# Reading the binding face of a Knr4/Smi1-like domain

## A tyrosine among acids

One tyrosine stands out on this target, a bacterial protein described as a Knr4/Smi1-like domain. It sits on a helix with glutamates close by, so a binder meets a broad aromatic ring and negative charge in the same place. The partner here is a 67-residue minibinder: two helices and a loop-like tail.

Target sequence: MIDWATLFNESHPEAGASDEIIAQFVASVLEPLSGEEIAVINRRQQNPFPKSDLLHATFRPFDPTHWVLPNPLLPASYLAFLRWSNGGAFRTGGREFGFFPALGSGCGVRAMMLGYELPEYMPGALPIAFNGGGTFYLLDMRKPARNGEYPIVCSHSGNLGWDADECVPIADSFPNACRGTVNVDELR

Starting binder sequence: MSREEELFEAFFTTDRKIQYVKKLAKESGDEAYREYVRRLKELNEAIDEALEEISGNGFSLMNPAAV

Co-folded model of the target and the binder:
């Protein structure tokens, strides 16, 4: 059992998630999109180019029905953290974490994943926190877990992607990200 | 609409342009598209800085689907 408070220089935990909340989270966070979720995403896909831009006439929205979400096997470490604190604000070294709660219609993990269209721009990423400056911390679930863990990366919400200039690996596991092995202040 | 909401909407619109033009640049290999992406990223950094100035400690807690 990790003593989570000892990993951070500053901790502002929320109440821990119940076993029922964790079970609902695990069952739902990476399930295929519902028709309602697809409809919301499609309603938000307005042409971003003004008529004066040559790209206005050729713009084509993406199709969220083609999204493939990663295998929903989440790290036991991250679930244990959520049982200790369902959200909350934390700092370790140069890293700040504002963790998303497991469930929440506008603020939970799935809500943030879909709202920022991560399955389109960073397929295989699952966002778990903001850094207080618009950078996501994310699980990299493009490959199966190794020893029950996924790499943790960060990517700024205005430059989401897997290219070298779009994200930075910060740790090989969720607990190591919390211990603060990489400074991410320069991702902007 | 508040100033923060206006800036966030501009941020998200610019991000959609970035993602779209980035795809075109990869498909075509055209330097003009790569340059456009670079300029859009500079704009988005400026919007991000303005959002941080207004919000203080916690910008980008907004969900685009909630706006």
């Amino acid at each position: 059992m990790i003593d989570w408070a000892t990993l951070f220089n500053e901790s502002h935990p929320e109440a821990g998630a119940s076993d029922e909340i964790i079970a609902q989270f695990v069952a739902s966070v990476l399930e295929p999109l519902s028709g309602e979720e697809i409809a919301v995403i499609n309603r938000r896909q307005q042409n971003p180019f003004p008529k004066s831009d040559l790209l206005h006439a050729t713009f084509r929205p993406f199709d969220p029905t083609h999204w493939v979400l990663p295998n929903p096997l989440l790290p036991a470490s991250y679930l244990a953290f959520l049982r200790w604190s369902n959200g909350g604000a934390f700092r370790t070294g140069g890293r700040e974490f504002g963790f998303f709660p497991a469930l929440g219609s506008g603020c939970g993990v799935r809500a943030m994943m879909l709202g920022y269209e991560l399955p389109e721009y960073m397929p295989g990423a699952l966002p778990i926190a903001f850094n207080g400056g618009g950078t996501f911390y994310l699980l990299d679930m493009r490959k199966p877990a190794r020893n029950g863990e996924y790499p943790i990366v960060c990517s700024h919400s205005g430059n989401l992607g897997w290219d070298a200039d779009e994200c930075v690996p910060i740790a090989d596991s969720f607990p190591n990200a919390c211990r603060g092995t990489v400074n991410v202040d320069e991702l902007r | 609409m508040s100033r923060e909401e206006e800036l966030f909407e501009a941020f998200f619109t610019t991000d959609r342009k970035i993602q779209y033009v980035k795809k075109l640049a990869k498909e075509s290999g055209d330097e003009a598209y790569r340059e456009y992406v670079r300029r859009l990223k500079e704009l988005n950094e400026a919007i991000d800085e303005a959002l941080e100035e207004i919000s203080g400690n916690g910008f980008s807690l907004m969900n685009p689907a909630a706006v």

The tyrosine is the target's Y116, with E117 and E120 beside it. Around it lie a loop with P48 and F49, a glycine run from G132 to G134, and a stretch from H156 to L160. Every structure and every outcome below is computed from modeled complexes, not measured in a laboratory.

All swaps are in the binder. Each trial is compared with the reference, the best design so far, which at first is the starting design.

## Helix 1, helix 2 and the tail

Trial 1 combines T13F, D15Y and M62I. On helix 1, T13 packs against the target's P48 and D15 against its G158. In the tail, M62 makes a backbone hydrogen bond to target Y116. Is this variant predicted to bind worse than the reference?

Prediction: yes, worse, so the reference stays. Y15 reaches target Y121, G158 and L160 and hydrogen-bonds to the backbone of Y116, while I62 keeps its backbone bond. F13, though, only grazes Q46 and P48, and the binder's R16 loses its packing on P48. Perhaps the bulkier residues disturb their neighbors, but the three swaps can't be separated.

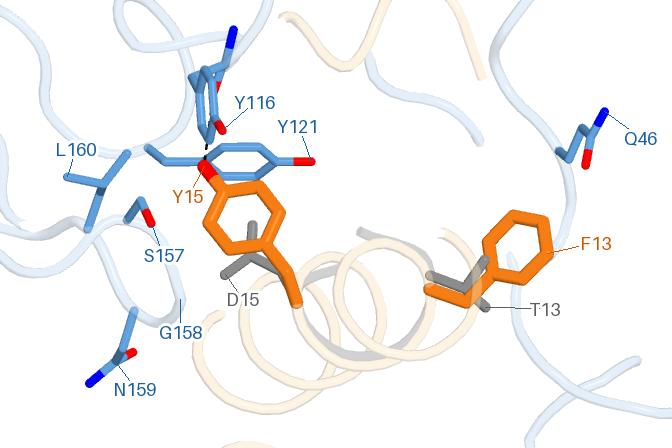
T13F and D15Y (old gray, new orange) near target Q46, Y116, Y121 and G158 (blue). Dashes in these pictures mark polar contacts in a single prediction; the description keeps to bonds found in a majority of the models.

Trial 2 combines F11Q, Y33L and Y36H. F11, on helix 1, packs across the target's H156, S157 and G158. On helix 2, Y33 lightly touches target L55 and Y36 hydrogen-bonds to target D53. Does the variant show enhanced predicted affinity over the reference?

Prediction: no, it is greatly diminished, and the reference stays. Q11 finds no lasting contact, H36 swaps its hydrogen bond for light touches on F49 and L55, and L33 touches L55 much as before. The whole pose shifts. Losing a large aromatic surface at position 11 probably hurts, though the other swaps may contribute.

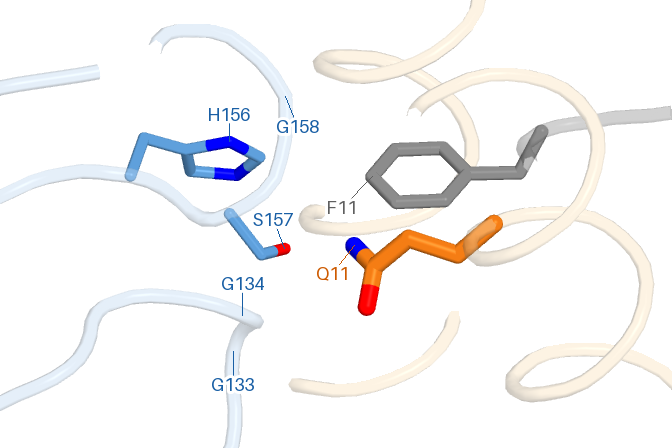
F11Q near target H156, S157 and G158.

Trial 3 combines K17M, D48E and M62L. K17, on helix 1, packs on the target's P48 and F49. D48, on helix 2, hydrogen-bonds to target H156, and M62 holds its backbone bond to Y116. What is the predicted consequence for target engagement?

Prediction: probably no real change; the reference stays. M17 covers the same two residues, E48 keeps the bond to H156, and L62 keeps the backbone bond. These are conservative exchanges as far as the contacts go, which likely explains the flat result.

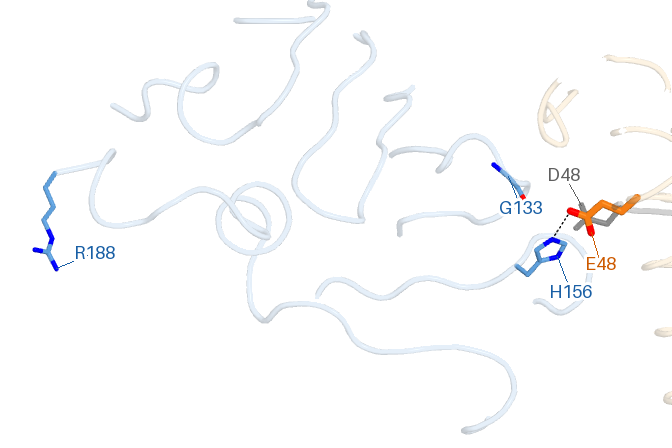
D48E near target H156 and R188.

Trial 4 combines D15R, S60T and M62P. D15 packs on target G158, S60 in the tail packs on target F130, and M62 makes its backbone bond to Y116. Is this variant predicted to bind worse than the reference?

Prediction: no, it's better, and it becomes the new reference, carrying R15, T60 and P62. R15 forms a salt bridge with target E117, hydrogen-bonds to the backbones of Y116 and S157, and packs on Y116 and G158. T60 touches F130 only lightly, and P62 keeps the backbone bond. The likeliest reason is opposite charge: arginine suits an acidic neighbor as aspartate cannot. The other two swaps may still play a part.

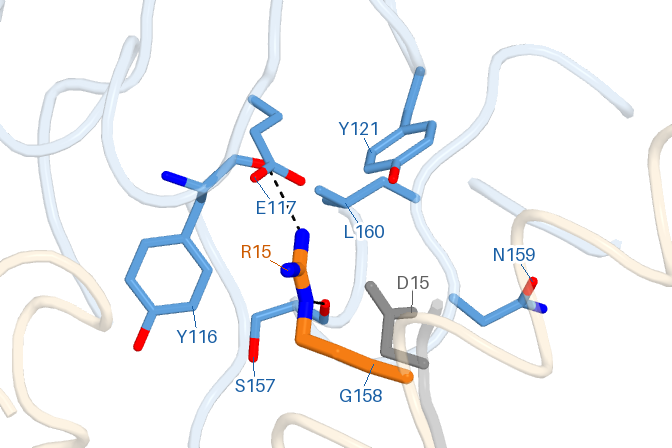
D15R near target Y116, E117, S157 and G158.

## Helix 2 and the glycine run

Trial 5 combines K41Y, D48E and T60E. On helix 2, K41 grazes the target's N159 and D165, while D48 now forms a salt bridge with target R188. T60 lightly touches F130. Does the variant show enhanced predicted affinity?

Prediction: no, diminished; the reference stays. Y41 gains a hydrogen bond to N159 and packs on it, and E48 turns to H156. E60, however, touches nothing steadily, F11 loses H156, and R15 loses its bond to the S157 backbone. A charged glutamate is a poor match for aromatic F130, which may matter, but the swaps came together.

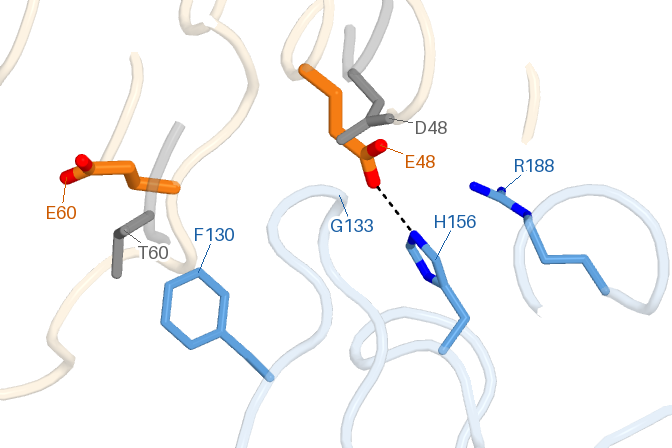
D48E and T60E near target F130, H156 and R188.

Trial 6 combines K22N, K41F and F59M. K22, on helix 1, forms a salt bridge with target E166 and hydrogen-bonds to N159 and the backbone of L160. K41 only grazes N159 and D165. F59, in the tail, shares a backbone-to-backbone hydrogen bond with target G132. What is the predicted consequence for engagement?

Prediction: probably much weaker engagement, so the reference stays. N22 keeps a hydrogen bond to E166 but not the charge pairing. F41 packs on N159, and M59 packs on F130 and G132 without the backbone bond. Losing the positive charge opposite E166 is a plausible cause, though not an isolated one.

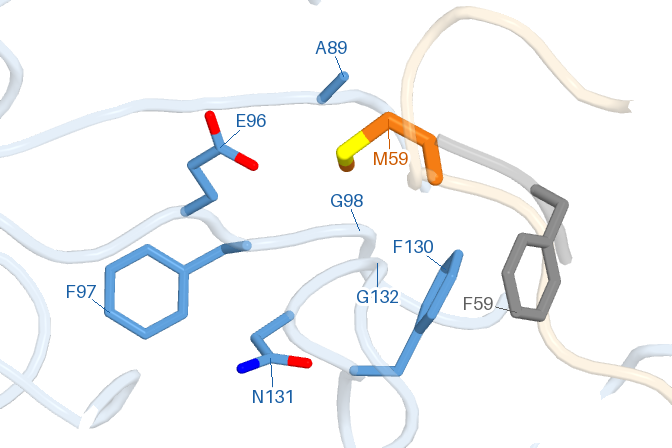
F59M near target F130 and G132, with the old binder laid onto the new pose.

## Where the tail meets G106 and M112

Trial 7 combines Q19F and N63V. Q19, on helix 1, packs on target Y121 and hydrogen-bonds to the L160 backbone. N63, in the tail, hydrogen-bonds to the backbones of target G106 and A111 and packs on M112. Is the variant predicted to bind worse than the reference?

Prediction: yes, worse; the reference stays. F19 still packs on Y121, and V63 packs on G106, A111 and M112, but the hydrogen bonds at both positions are gone. Neither new side chain can form them, which is the probable reason.

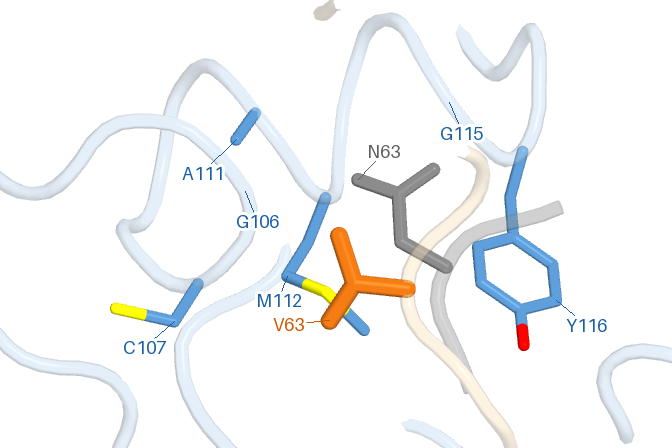
N63V near target G106, A111 and M112.

Trial 8 combines E45F and N63K. E45, on helix 2, barely reaches target R188, while N63 makes the same backbone bonds and packing as before. Does the variant show enhanced predicted affinity?

Prediction: no, diminished, and the reference stays. F45 has no steady partner, and K63 only brushes Y116. The tail's P64 and A65 also lose contacts, with Y116 and R44 respectively. Since E45 had little to lose, the missing asparagine contacts are the likelier cause.

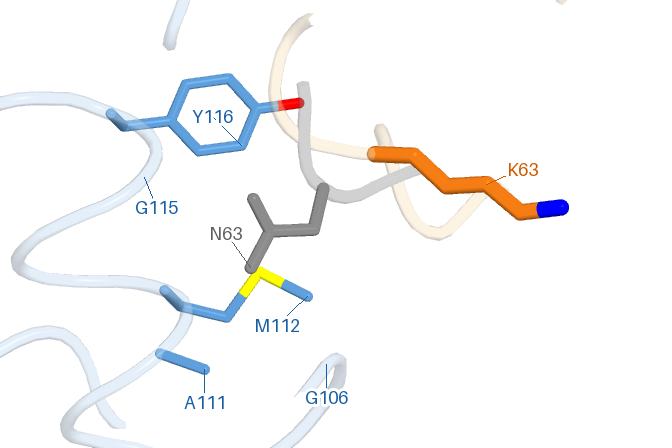
N63K near target G106, A111, M112 and Y116.

## From Y116 across to H156

Trial 9 combines R15L and L61E. R15 pairs with target E117 and bonds to the backbones of Y116 and S157. L61, in the tail, packs on target F130 and G134. What is the predicted consequence for engagement?

Prediction: probably weaker engagement; the reference stays. L15 packs on Y121 and G158 but has no charge to offer E117, and E61 finds no steady contact. Both swaps put the wrong polarity in place, a charge lost at one site and gained beside an aromatic at the other. Their shares can't be told apart.

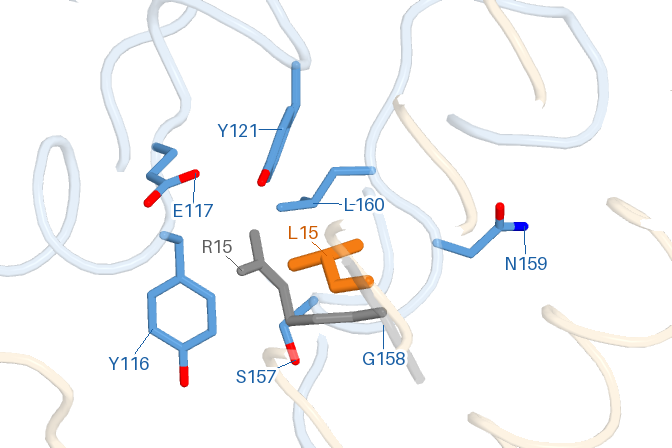
R15L near target Y116, E117, Y121 and G158.

Trial 10 combines S28T and N44L. S28, on helix 1, has no steady target contact. N44, on helix 2, only grazes target H156, G158 and R188. Is the variant predicted to bind worse than the reference?

Prediction: no, it's better, and it becomes the new reference, adding T28 and L44. L44 packs on H156 and G158, while T28 still touches nothing. A nonpolar side chain probably fits this packing role better than asparagine, though T28's effect isn't isolated.

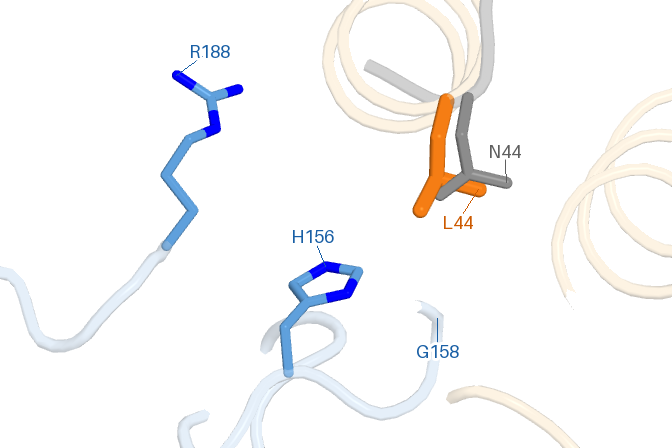
N44L near target H156, G158 and R188.

## Back to the glycine run

Trial 11 combines E45A, D48V and F59Y. E45 makes no steady contact, D48 hydrogen-bonds to target H156, and F59 packs on G133 and G134 while holding its backbone bond with G132. Does the variant show enhanced predicted affinity?

Prediction: no, it is comparable; the reference stays. V48 only grazes H156, and Y59 packs on G133 and hydrogen-bonds to its backbone. Tyrosine keeps the aromatic ring, which may be why the change is tolerated.

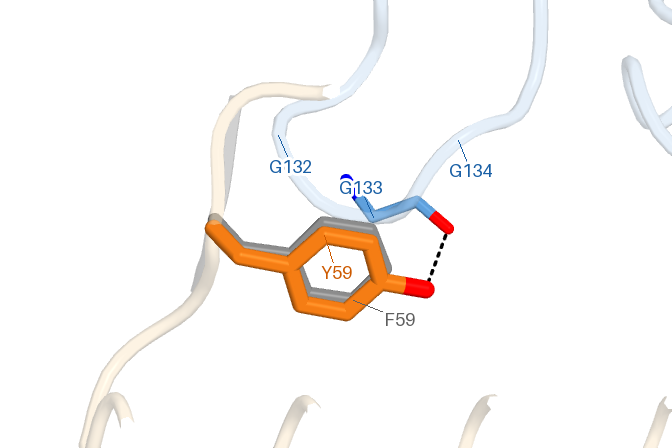
F59Y near target G132, G133 and G134.

Trial 12 combines F8D, E52R and F59Y. F8, on helix 1, and E52, on helix 2, have no steady target contacts; F59 sits on the glycines as before. What is the predicted consequence for engagement?

Prediction: probably weaker engagement, so the reference stays. R52 grazes G133, and Y59 packs on all three glycines but loses the backbone bond with G132. Q19 also loses its packing on L160. These contacts don't settle which swap is responsible.

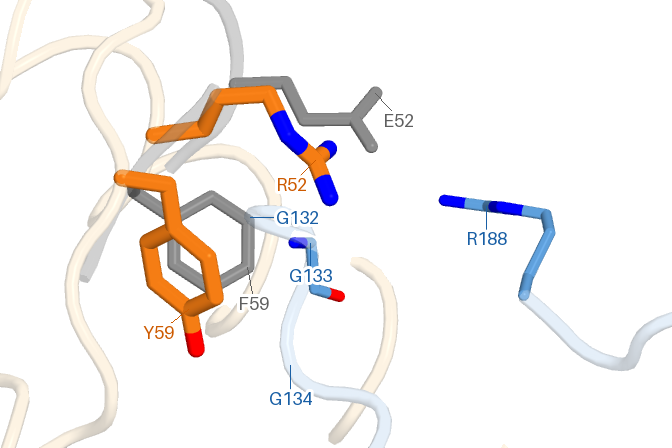
E52R and F59Y near target G132, G133, G134 and R188.

Trial 13 combines F59Y and N63D. F59 holds the glycine run, and N63 bonds to the backbones of target G106 and A111 and packs on M112. Is the variant predicted to bind worse than the reference?

Prediction: yes, worse; the reference stays. Y59 reproduces F59's contacts, but D63 only packs on G106. Suspicion therefore falls on the negative charge replacing a neutral amide.

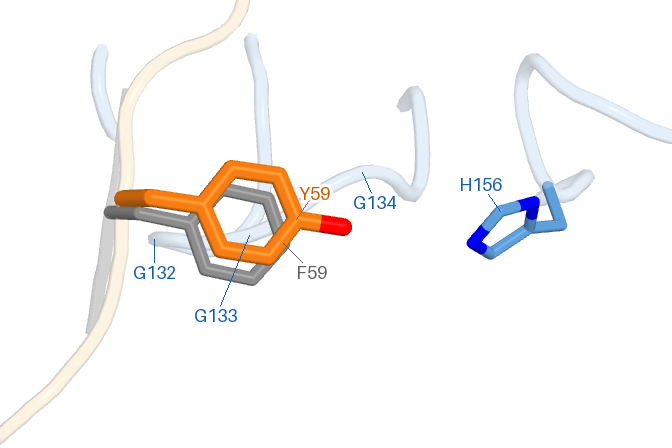
F59Y near target G132, G133 and G134.

Trial 14 combines E4R and F59Y. E4, near the start of helix 1, touches nothing on the target, and F59 holds the glycines. Does the variant show enhanced predicted affinity?

Prediction: no, comparable, and the reference stays. R4 is still out of contact. Y59 keeps the packing and the backbone bond with G132, and adds hydrogen bonds to the backbones of G133 and G134. The extra bonds bring no predicted gain, and the contacts don't say why.

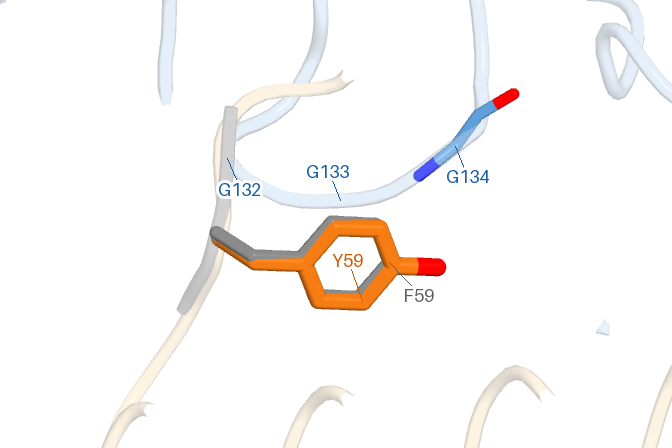
F59Y near target G132, G133 and G134.

## Along the F49 loop

Trial 15 combines K17L and Y33I. K17 packs on target P48 and F49; Y33, on helix 2, packs on target L55. What is the predicted consequence for engagement?

Prediction: probably weaker engagement; the reference stays. L17 keeps both contacts, but I33 loses L55. The smaller, non-aromatic side chain at position 33 is the likelier culprit.

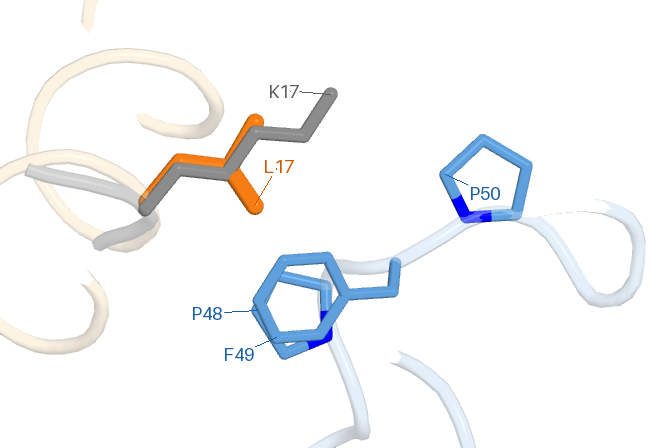
K17L near target P48, F49 and P50.

Trial 16 combines R15T, Y20M and A65E. R15 pairs with E117. Y20, on helix 1, packs on target F49 and F59 and hydrogen-bonds to the backbones of T58 and R60. A65, in the tail, packs on target R44. Is the variant predicted to bind worse than the reference?

Prediction: yes, worse; the reference stays. T15 packs only on G158, M20 keeps the packing without the hydrogen bonds, and E65 merely brushes G106. Lost charge pairing and lost hydrogen bonds both fit the result.

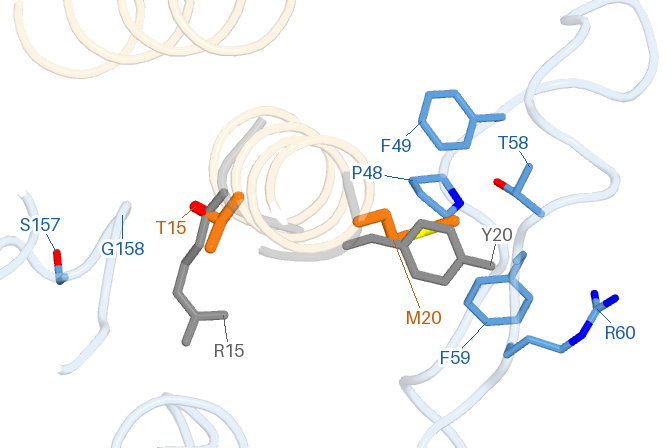
R15T and Y20M near target F49, T58, R60 and G158.

Trial 17 combines Y20N, K23T and A65Y. Y20 makes the contacts just described, K23 on helix 1 grazes target E120, and A65 packs on R44. Does the variant show enhanced predicted affinity?

Prediction: no, diminished; the reference stays. N20 packs on F49 and bonds to T58 but no longer reaches F59, and T23 touches nothing. Y65 adds packing and a hydrogen bond at G115. Asparagine's smaller, non-aromatic side chain may explain the loss, though it isn't tested alone.

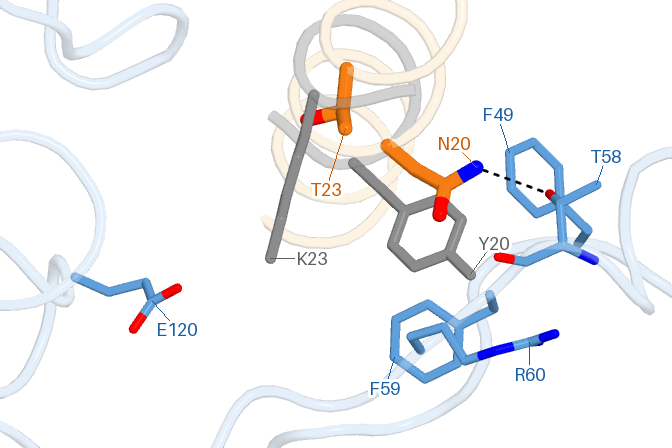
Y20N and K23T near target F49, T58, F59 and E120.

Trial 18 combines T14V, D48V and G58E. T14, on helix 1, has no steady contact, D48 hydrogen-bonds to H156, and G58 in the tail grazes G132. What is the predicted consequence for engagement?

Prediction: probably no change, and the reference stays. V14 remains out of contact, V48 only grazes G133 and H156, and E58 comes near target E96, a like charge. That repulsion might be expected to cost something, yet no clear penalty appears.

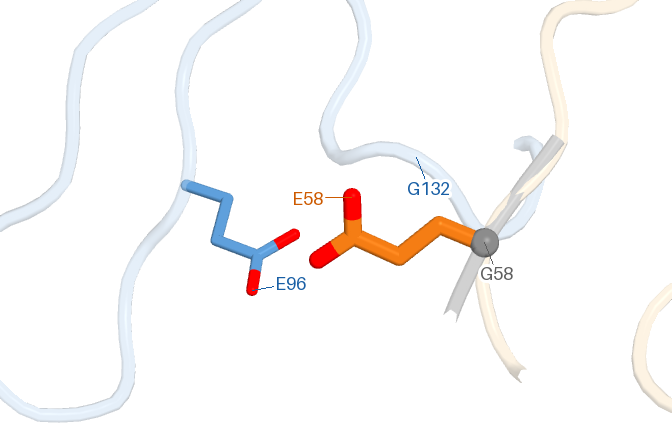
G58E near target E96 and G132.

## What this target wants from a binder

The overall best is the reference set in trial 10, predicted to be far better than the start. It carries D15R, S28T, N44L, S60T and M62P.

Final binder sequence: MSREEELFEAFFTTRRKIQYVKKLAKETGDEAYREYVRRLKELLEAIDEALEEISGNGFTLPNPAAV

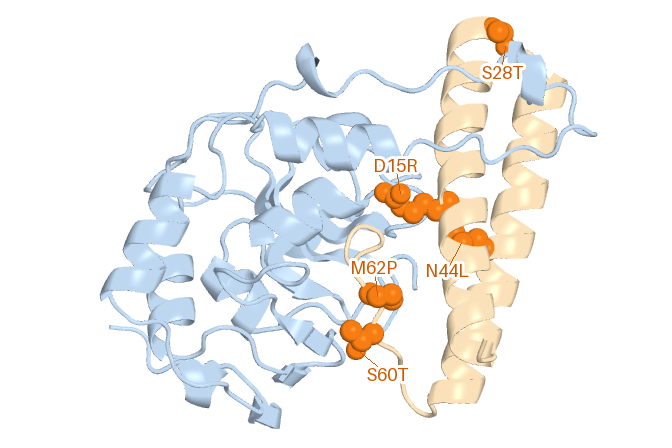
The whole final complex, target pale blue and binder pale orange, with side chains that differ from the start as orange spheres.

The predictions favor a positive charge facing the acids. Arginine at 15 meets E117, and its leucine and threonine replacements both come with weaker predicted binding. Lysine at 22 pairs with E166, and asparagine there appears in one of the poorest variants.

They also favor packing surfaces: phenylalanine at 11 and leucine at 44 against H156 and G158, tyrosine at 20 along F49 and F59, and tyrosine at 33 over L55. Leucine at 61 suits F130 and G134. At 59, phenylalanine and tyrosine seem interchangeable beside the glycines; methionine appears only in a much weaker combination.

Position 63 favors asparagine. Valine, lysine and aspartate all lose its backbone hydrogen bonds, and every variant with them is predicted to be weaker. Position 48 is more forgiving, since valine twice appears without a clear penalty. Position 17 accepts methionine, while leucine's effect is unresolved.

What the predictions advise against is polar glutamine at 11, glutamate beside F130, and giving up the hydrogen bonds of Y20 or N63 for packing alone. Most of these swaps came in company, so they are best treated as strong hints to test one at a time.